The target was the RRM domain of mitochondrial escape protein 2 from Candida glabrata: TTVIIKCQGPPLTEEEIYSLFRRYGTIIDIFPPNDTNKHFRVKYRSYRGAICAKNCVSGIEIHNTVLHLQYENV

The starting binder was an antibody Fv: VH: EVQLVESGGGLVQPGGSLRLSCATSGYTNSPYGPHWVRQAPGKGLEWVASIEHLFLEANYNQRFKGRFTISLDKSKRTAYLQMNSLRAEDTAVYYCASERRYYLDYWGQGTLVTVSS VL: DIQMTQSPSSLSASVGDRVTITCRASQSVDFDGEDLLHWYQQKPGKAPKVLISYASSLQSGVPSRFSGSGSGTDFTLTISSLQPEDFATYYCQHERNYIFTFGQGTKVEIK

Structure prediction before any mutation:
């Protein structure tokens, strides 16, 4: 139930990610980018939170950054 | 570790104003918020306000009816609480605190505001 | 706005006693399948410290004698064997739509 958040433009901070994504479901964890995963990942309690986030946010421009969301498949 | 340091408290006459500051620091920046929470002598905790980082939108406890304004200077990592039209019942220790997803995990030491004639 | 009511407002107990504190919300605190209800301990002259998050998750470094239970609107903080350092005031807290609400507090005193 994790969503990958790809920023096209200036990256958002973890605080900004939390501020935006907390409204779509209960956030269990936020994983910042690292050497292996270049994008923020947000883990929701349920898949419905992830679905709401993707449906509402993917493709939206916030400030000068366009957000592209994908579900994490493993 | 996140550290929060409040300042700006003191003695003020009823009807007066004070501006409180909350400076935050720390390596992990798990700092959603900050929030302001107050506690009158011998009383419980009372949430006052918070501000979010994306749009700088503020949230307030309705009990203060527009007398208090929270703001955030992201570049200085400092939040402010402007308190106007102060009353005796606003006498309290004012804490700032950081949020860890829906609860407040790091708190400052508090700053005392005394409103007395 | 949601109201958070704790019971009792105060209690007296001896070291070794089992202590139970309740918190009742005027509306369910569930959000997306998670109870957003948290417990804090505050000692005189100190800032509060979170003990339990999400109704039952014990914070790191908090002794196992502390536990939380409940769901929806009714929650309980239990101290299985009260220790001298546990004499403090305890608060429950919930967040809804960015608004934080604390219960009025429960003071635990030595008998």
């Amino acid at each position: 139930t994790t969503v990958i958040i790809k920023c096209q433009g200036p990256p958002l901070t973890e605080e900004e990610i939390y501020s935006l994504f907390r409204r779509y479901g209960t956030i269990i964890d936020i994983f910042p980018p690292n050497d292996t995963n270049k994008h923020f990942r947000v883990k929701y309690r349920s898949y419905r939170g992830a679905i709401c986030a993707k449906n509402c946010v993917s493709g939206i421009e916030i400030h000068n950054t366009v957000l592209h969301l994908q579900y994490e498949n493993v | 570790e996140v550290q929060l340091v409040e300042s700006g408290g003191g003695l003020v006459q009823p009807g007066g104003s004070l501006r409180l500051s909350c400076a935050t620091s720390g390596y992990t920046n798990s700092p959603y918020g900050p929030h302001w929470v107050r506690q009158a002598p011998g009383k419980g905790l009372e949430w006052v306000a918070s501000i979010e980082h994306l749009f700088l939108e503020a949230n307030y406890n309705q009990r203060f009816k527009g007398r208090f304004t929270i703001s955030l200077d992201k570049s200085k990592r400092t939040a402010y609480l402007q308190m106007n039209s102060l009353r005796a019942e606003d006498t309290a220790v004012y804490y700032c605190a950081s949020e860890r997803r829906y609860y407040l995990d790091y708190w400052g030491q508090g700053t005392l505001v005394t409103v007395s004639s | 706005d949601i109201q958070m009511t704790q019971s009792p407002s105060s209690l007296s107990a001896s070291v070794g006693d089992r202590v139970t504190i309740t918190c009742r919300a005027s509306q369910s605190v569930d959000f997306d399948g998670e109870d957003l209800l948290h417990w804090y301990q505050q000692k005189p002259g100190k800032a509060p410290k979170v003990l339990i998050s999400y109704a039952s998750s014990l914070q790191s470094g908090v002794p196992s004698r502390f536990s939380g239970s409940g769901s929806g609107t009714d929650f309980t903080l239990t101290i299985s064997s009260l220790q001298p350092e546990d004499f403090a005031t305890y608060y429950c807290q919930h967040e809804r739509n960015y608004i934080f609400t604390f219960g009025q507090g429960t003071k635990v005193e030595i008998k």

The site ran along a helical stretch from Glu14 to Arg23 and through Gly25 to Ile30, with further patches around Arg45 and Ile62. Binder residues carry H: or L: for the heavy or light chain and are numbered sequentially; target residues have no prefix. Every structure and outcome here came from prediction, and none from experiment. Each mutant was compared with the parent, the best design up to that point.

With leucine in place of L:Phe31, in CDR-L1, predicted binding was unchanged. Phenylalanine had rested against Gly25 and Thr26 and hydrogen-bonded to Thr26 through its backbone. Leucine made no persistent contact, suggesting that those interactions contributed little. The parent was kept.

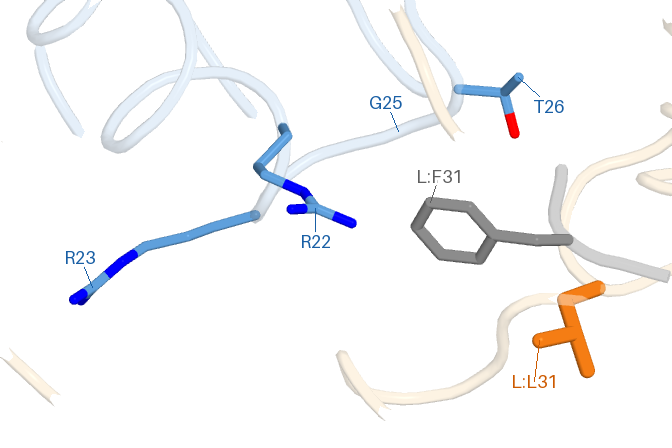
Leucine (orange) in place of L:Phe31 (gray), with the target's Arg22, Arg23, Gly25 and Thr26 in blue. Throughout, dashed lines are the polar contacts of just the one model drawn; the text follows the consensus of the predictions, so the two can differ.

Arginine in place of H:Glu99, in CDR-H3, gave a poorer predicted binder that could not be placed confidently. Glutamate had packed against and hydrogen-bonded to Tyr18 while forming a salt bridge with Arg22. Reversing its charge probably turned that attraction into repulsion.

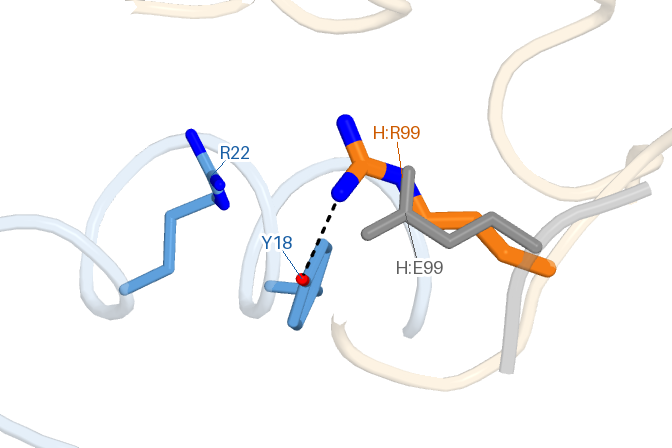
Arginine in place of H:Glu99, with Tyr18 and Arg22.

A mutant with tyrosine in place of L:Phe31 ranked level with the parent and was not adopted. It preserved the old contacts and added hydrogen bonds to the backbone of Arg22, Arg23 and Gly25. These may only have repaid the cost of taking the hydroxyl out of water.

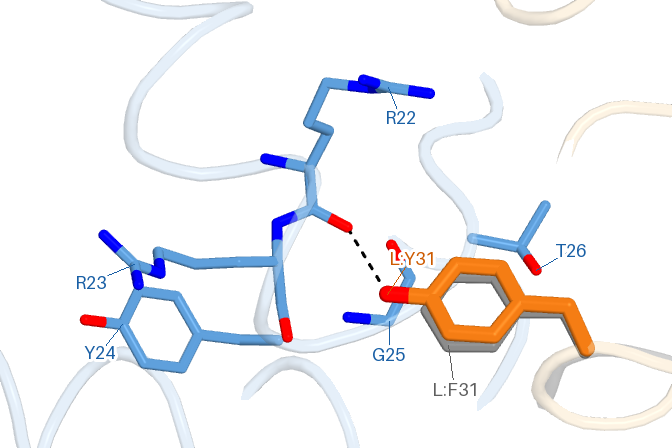
Tyrosine in place of L:Phe31, with the target from Arg22 to Thr26.

Isoleucine in place of H:Tyr32, in CDR-H1, made no appreciable difference to predicted binding, and tyrosine stayed. Isoleucine lost the hydrogen bond and packing with Glu14 but still lay against Glu15 and Tyr18, which was apparently sufficient.

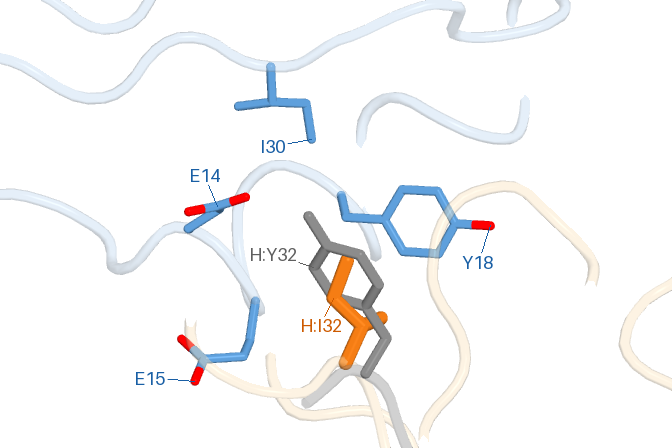
Isoleucine in place of H:Tyr32, with Glu14, Glu15, Tyr18 and Ile30.

The modelled interface deteriorated sharply with tyrosine in place of H:Leu54, in CDR-H2. Leucine had nestled among Glu16, Leu20, Ile62 and His63, its backbone hydrogen-bonded to His63. No reliable binding arrangement emerged for the mutant, perhaps because the larger, rigid ring did not fit.

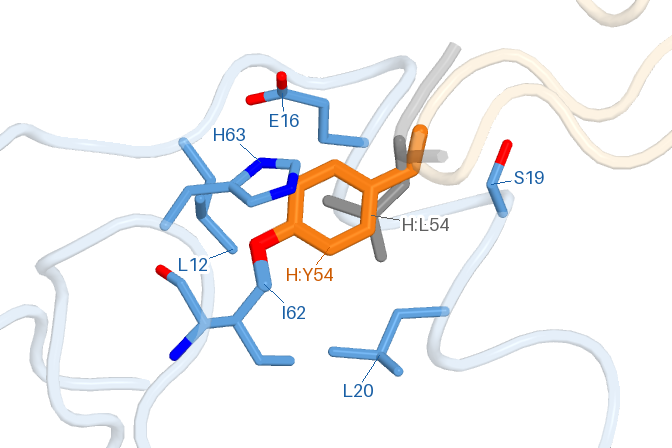
Tyrosine in place of H:Leu54, with Glu16, Leu20, Ile62 and His63.

Glutamine in place of L:Asp32, in CDR-L1, ranked lower. Aspartate had packed against Gly25 and Thr26 and hydrogen-bonded to Ser46 and the Thr26 backbone. Glutamine bonded to the Tyr24 backbone instead, so the longer, neutral side chain seemed a poor match for the original partners.

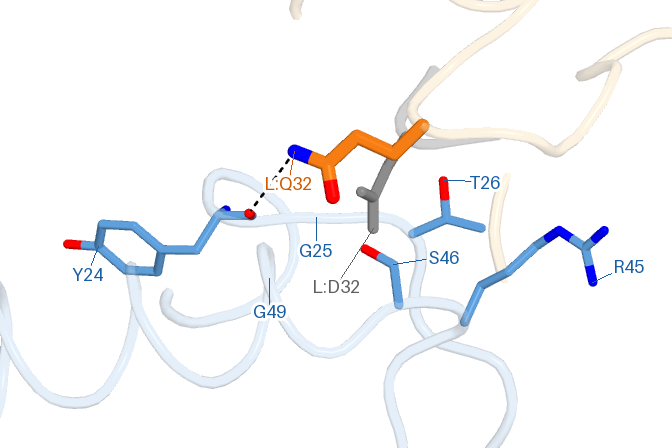
Glutamine in place of L:Asp32, with Tyr24, Gly25, Thr26 and Ser46.

Arginine in place of H:Tyr102, in CDR-H3, improved predicted binding, and this mutant became the parent. Like tyrosine, arginine packed against Arg22 and bonded to Tyr18 through its backbone. It gave up contact with Thr26 and exchanged a hydrogen bond to the Ile27 backbone for one to the Arg22 backbone. Elsewhere, L:Tyr54 gained packing on Thr26, while H:Arg101 lost packing on Tyr18 and Ile27. These shifts did not clearly explain the gain, especially as the replacement brought like charges together.

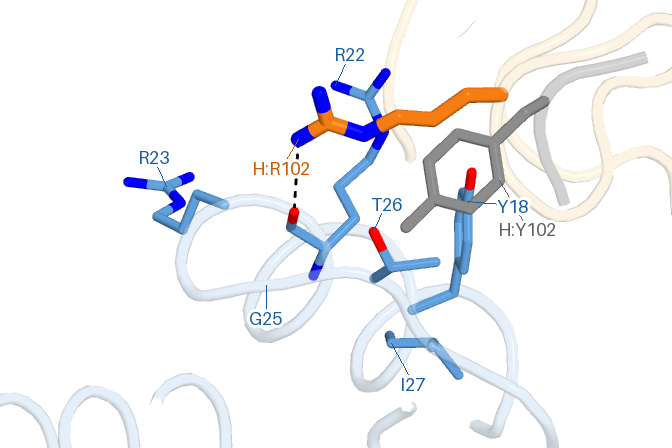
Arginine in place of H:Tyr102, with Tyr18, Arg22, Thr26 and Ile27.

Methionine in place of H:Glu99 reduced predicted binding. It still packed against Tyr18, but the hydrogen bond and the Arg22 salt bridge disappeared, despite which H:Arg100 found salt bridges to Glu14 and Asp29. Since a neutral residue also fell short, the carboxylate itself appeared to matter.

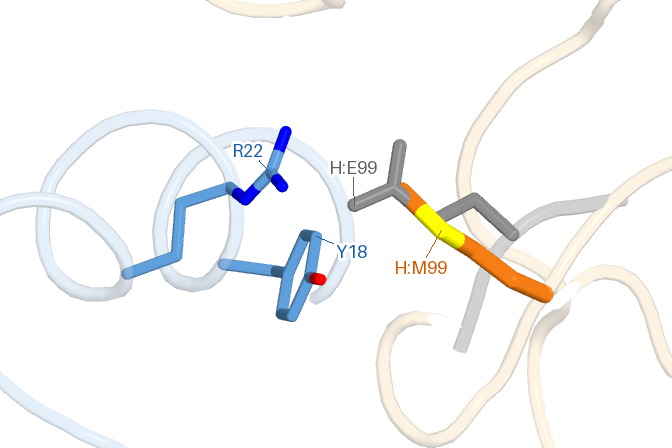
Methionine in place of H:Glu99, with Tyr18 and Arg22.

With phenylalanine in place of H:Arg100, in CDR-H3, the design ranked higher and became the parent. Arginine had only grazed Tyr18, whereas the ring lay against both Tyr18 and Ile27, and H:Arg101 regained its packing on Ile27. Covering this largely nonpolar patch was the likely benefit.

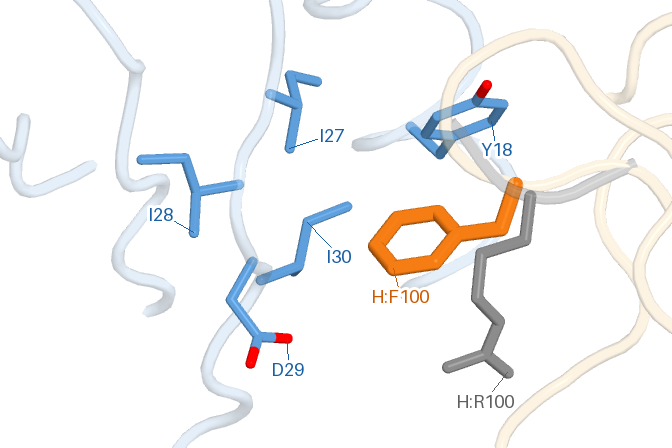
Phenylalanine in place of H:Arg100, with Tyr18 and Ile27 to Ile30.

Arginine in place of L:Asp32 was expected to make a much weaker binder. In this parent, aspartate hydrogen-bonded to Thr26 and formed a salt bridge with Arg48. The mutant had no dependable modelled position, plausibly because a long, positive side chain could neither reproduce those bonds nor sit comfortably near Arg48.

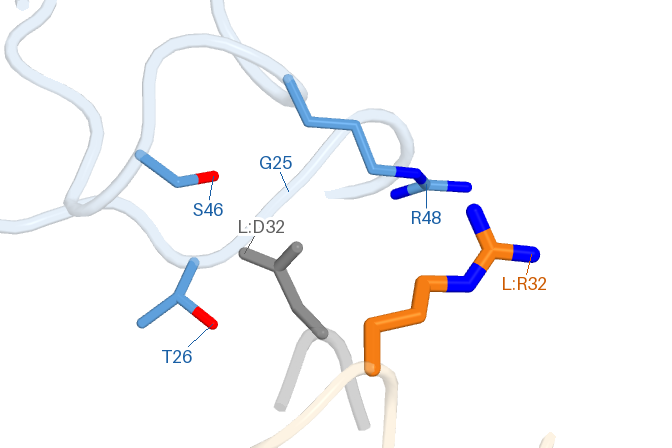
Arginine in place of L:Asp32, overlaid on the parent's pose, with Gly25, Thr26, Ser46 and Arg48.

Predicted binding was reduced by proline in place of L:Asp32. Proline held no lasting contact with the target, and new interactions elsewhere, including a salt bridge from H:Arg101 to Asp29, did not compensate. Together with glutamine and arginine, it pointed to a need for a short, acidic side chain.

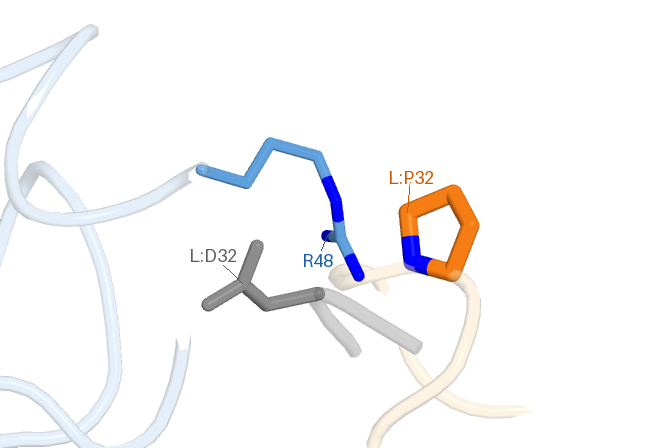
Proline in place of L:Asp32, with Arg48 and the parent overlaid on the mutant's pose.

Phenylalanine in place of H:Leu54 ranked far lower. Leucine's fit against Glu16, Leu20 and Ile62 gave way to an uncertain complex. Because phenylalanine lacks tyrosine's hydroxyl, the ring's size or shape was the likelier problem in both mutants.

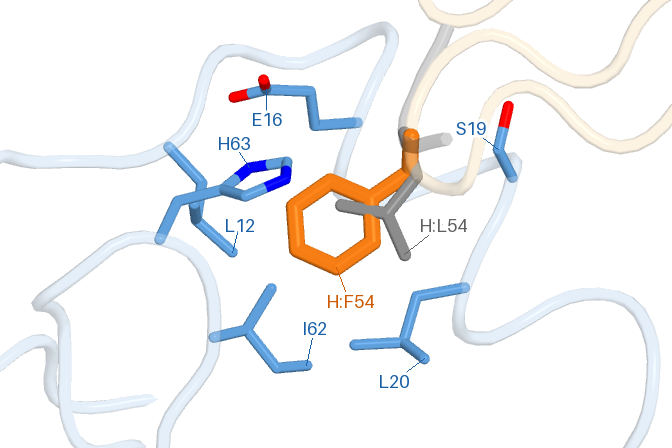
Phenylalanine in place of H:Leu54, with Glu16, Leu20, Ile62 and His63.

Arginine in place of H:Glu99, now made in the current parent, gave a far poorer predicted binder. Again no trustworthy arrangement was found, consistent with a continuing need for glutamate's bonds to Tyr18 and Arg22.

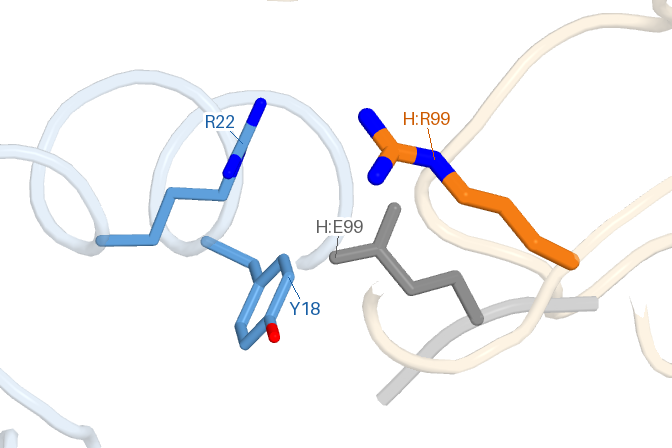
Arginine in place of H:Glu99, with the target's Tyr18 and Arg22.

The modelled interface improved with phenylalanine in place of H:Pro31, in CDR-H1, and this mutant became the parent. Proline had scarcely reached Glu15, whereas the new residue hydrogen-bonded to it through the backbone. H:Ser30 also gained a hydrogen bond to Glu14, although H:Arg101 and H:Arg102 lost bonds to Ile28 and Tyr18, respectively. Proline has no backbone NH to donate, so its removal may have mattered more than the ring.

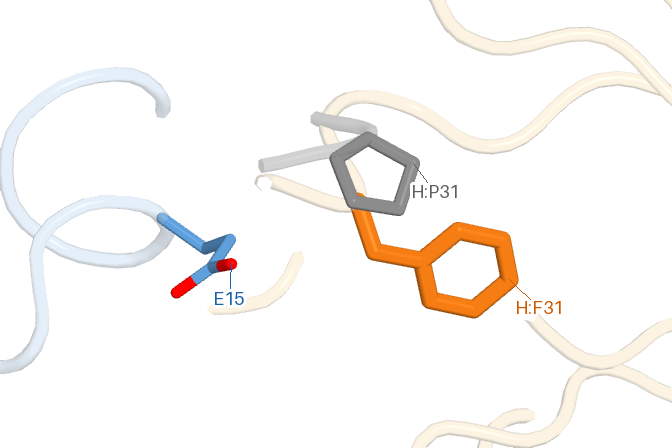
Phenylalanine in place of H:Pro31, with Glu15.

Arginine in place of L:Glu34, in CDR-L1, greatly reduced predicted binding. Packing against Arg45 remained, but the salt bridge became an encounter between like charges, the probable cause of the decline. The heavy chain also lost its bonds from H:Ser30 to Glu14 and H:Phe31 to Glu15, and the packing of H:Phe100 on Tyr18.

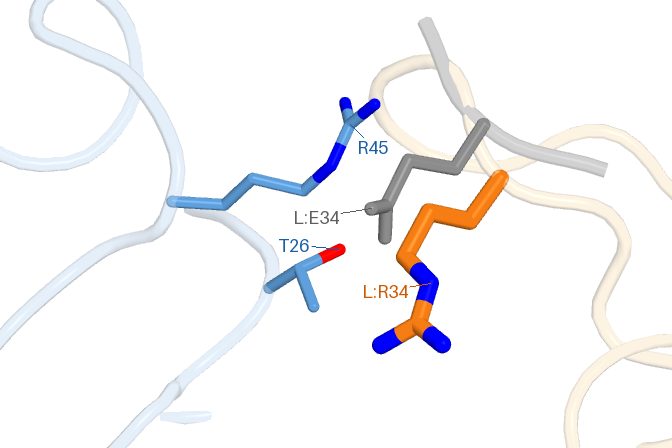
Arginine in place of L:Glu34, with Thr26 and Arg45.

The best design overall carried arginine in place of H:Tyr102, phenylalanine in place of H:Arg100 and phenylalanine in place of H:Pro31. It was a far better predicted binder than the starting Fv, with a confidently modelled interface.

Its sequence was: VH: EVQLVESGGGLVQPGGSLRLSCATSGYTNSFYGPHWVRQAPGKGLEWVASIEHLFLEANYNQRFKGRFTISLDKSKRTAYLQMNSLRAEDTAVYYCASEFRRYLDYWGQGTLVTVSS VL: DIQMTQSPSSLSASVGDRVTITCRASQSVDFDGEDLLHWYQQKPGKAPKVLISYASSLQSGVPSRFSGSGSGTDFTLTISSLQPEDFATYYCQHERNYIFTFGQGTKVEIK

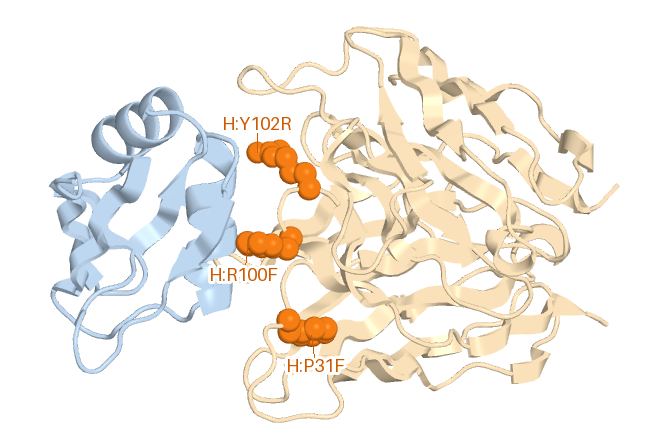
The final complex, with the target pale blue, the binder pale orange and the replaced side chains as orange spheres.

For this target, the predictions favored acidic side chains facing its arginines: H:Glu99 at Arg22, L:Asp32 at Arg48 and L:Glu34 at Arg45. They also favored compact, aliphatic H:Leu54 against Leu20 and Ile62, aromatic H:Phe100 over Tyr18 and Ile27, and a backbone free to bond with Glu15 at H:Phe31. H:Arg102 was preferred to tyrosine despite lying beside Arg22, so charge alone was not a complete guide. L:Phe31 and H:Tyr32 tolerated the replacements tried. The changes to avoid were removing or reversing the key negative charges and putting an aromatic ring in place of H:Leu54.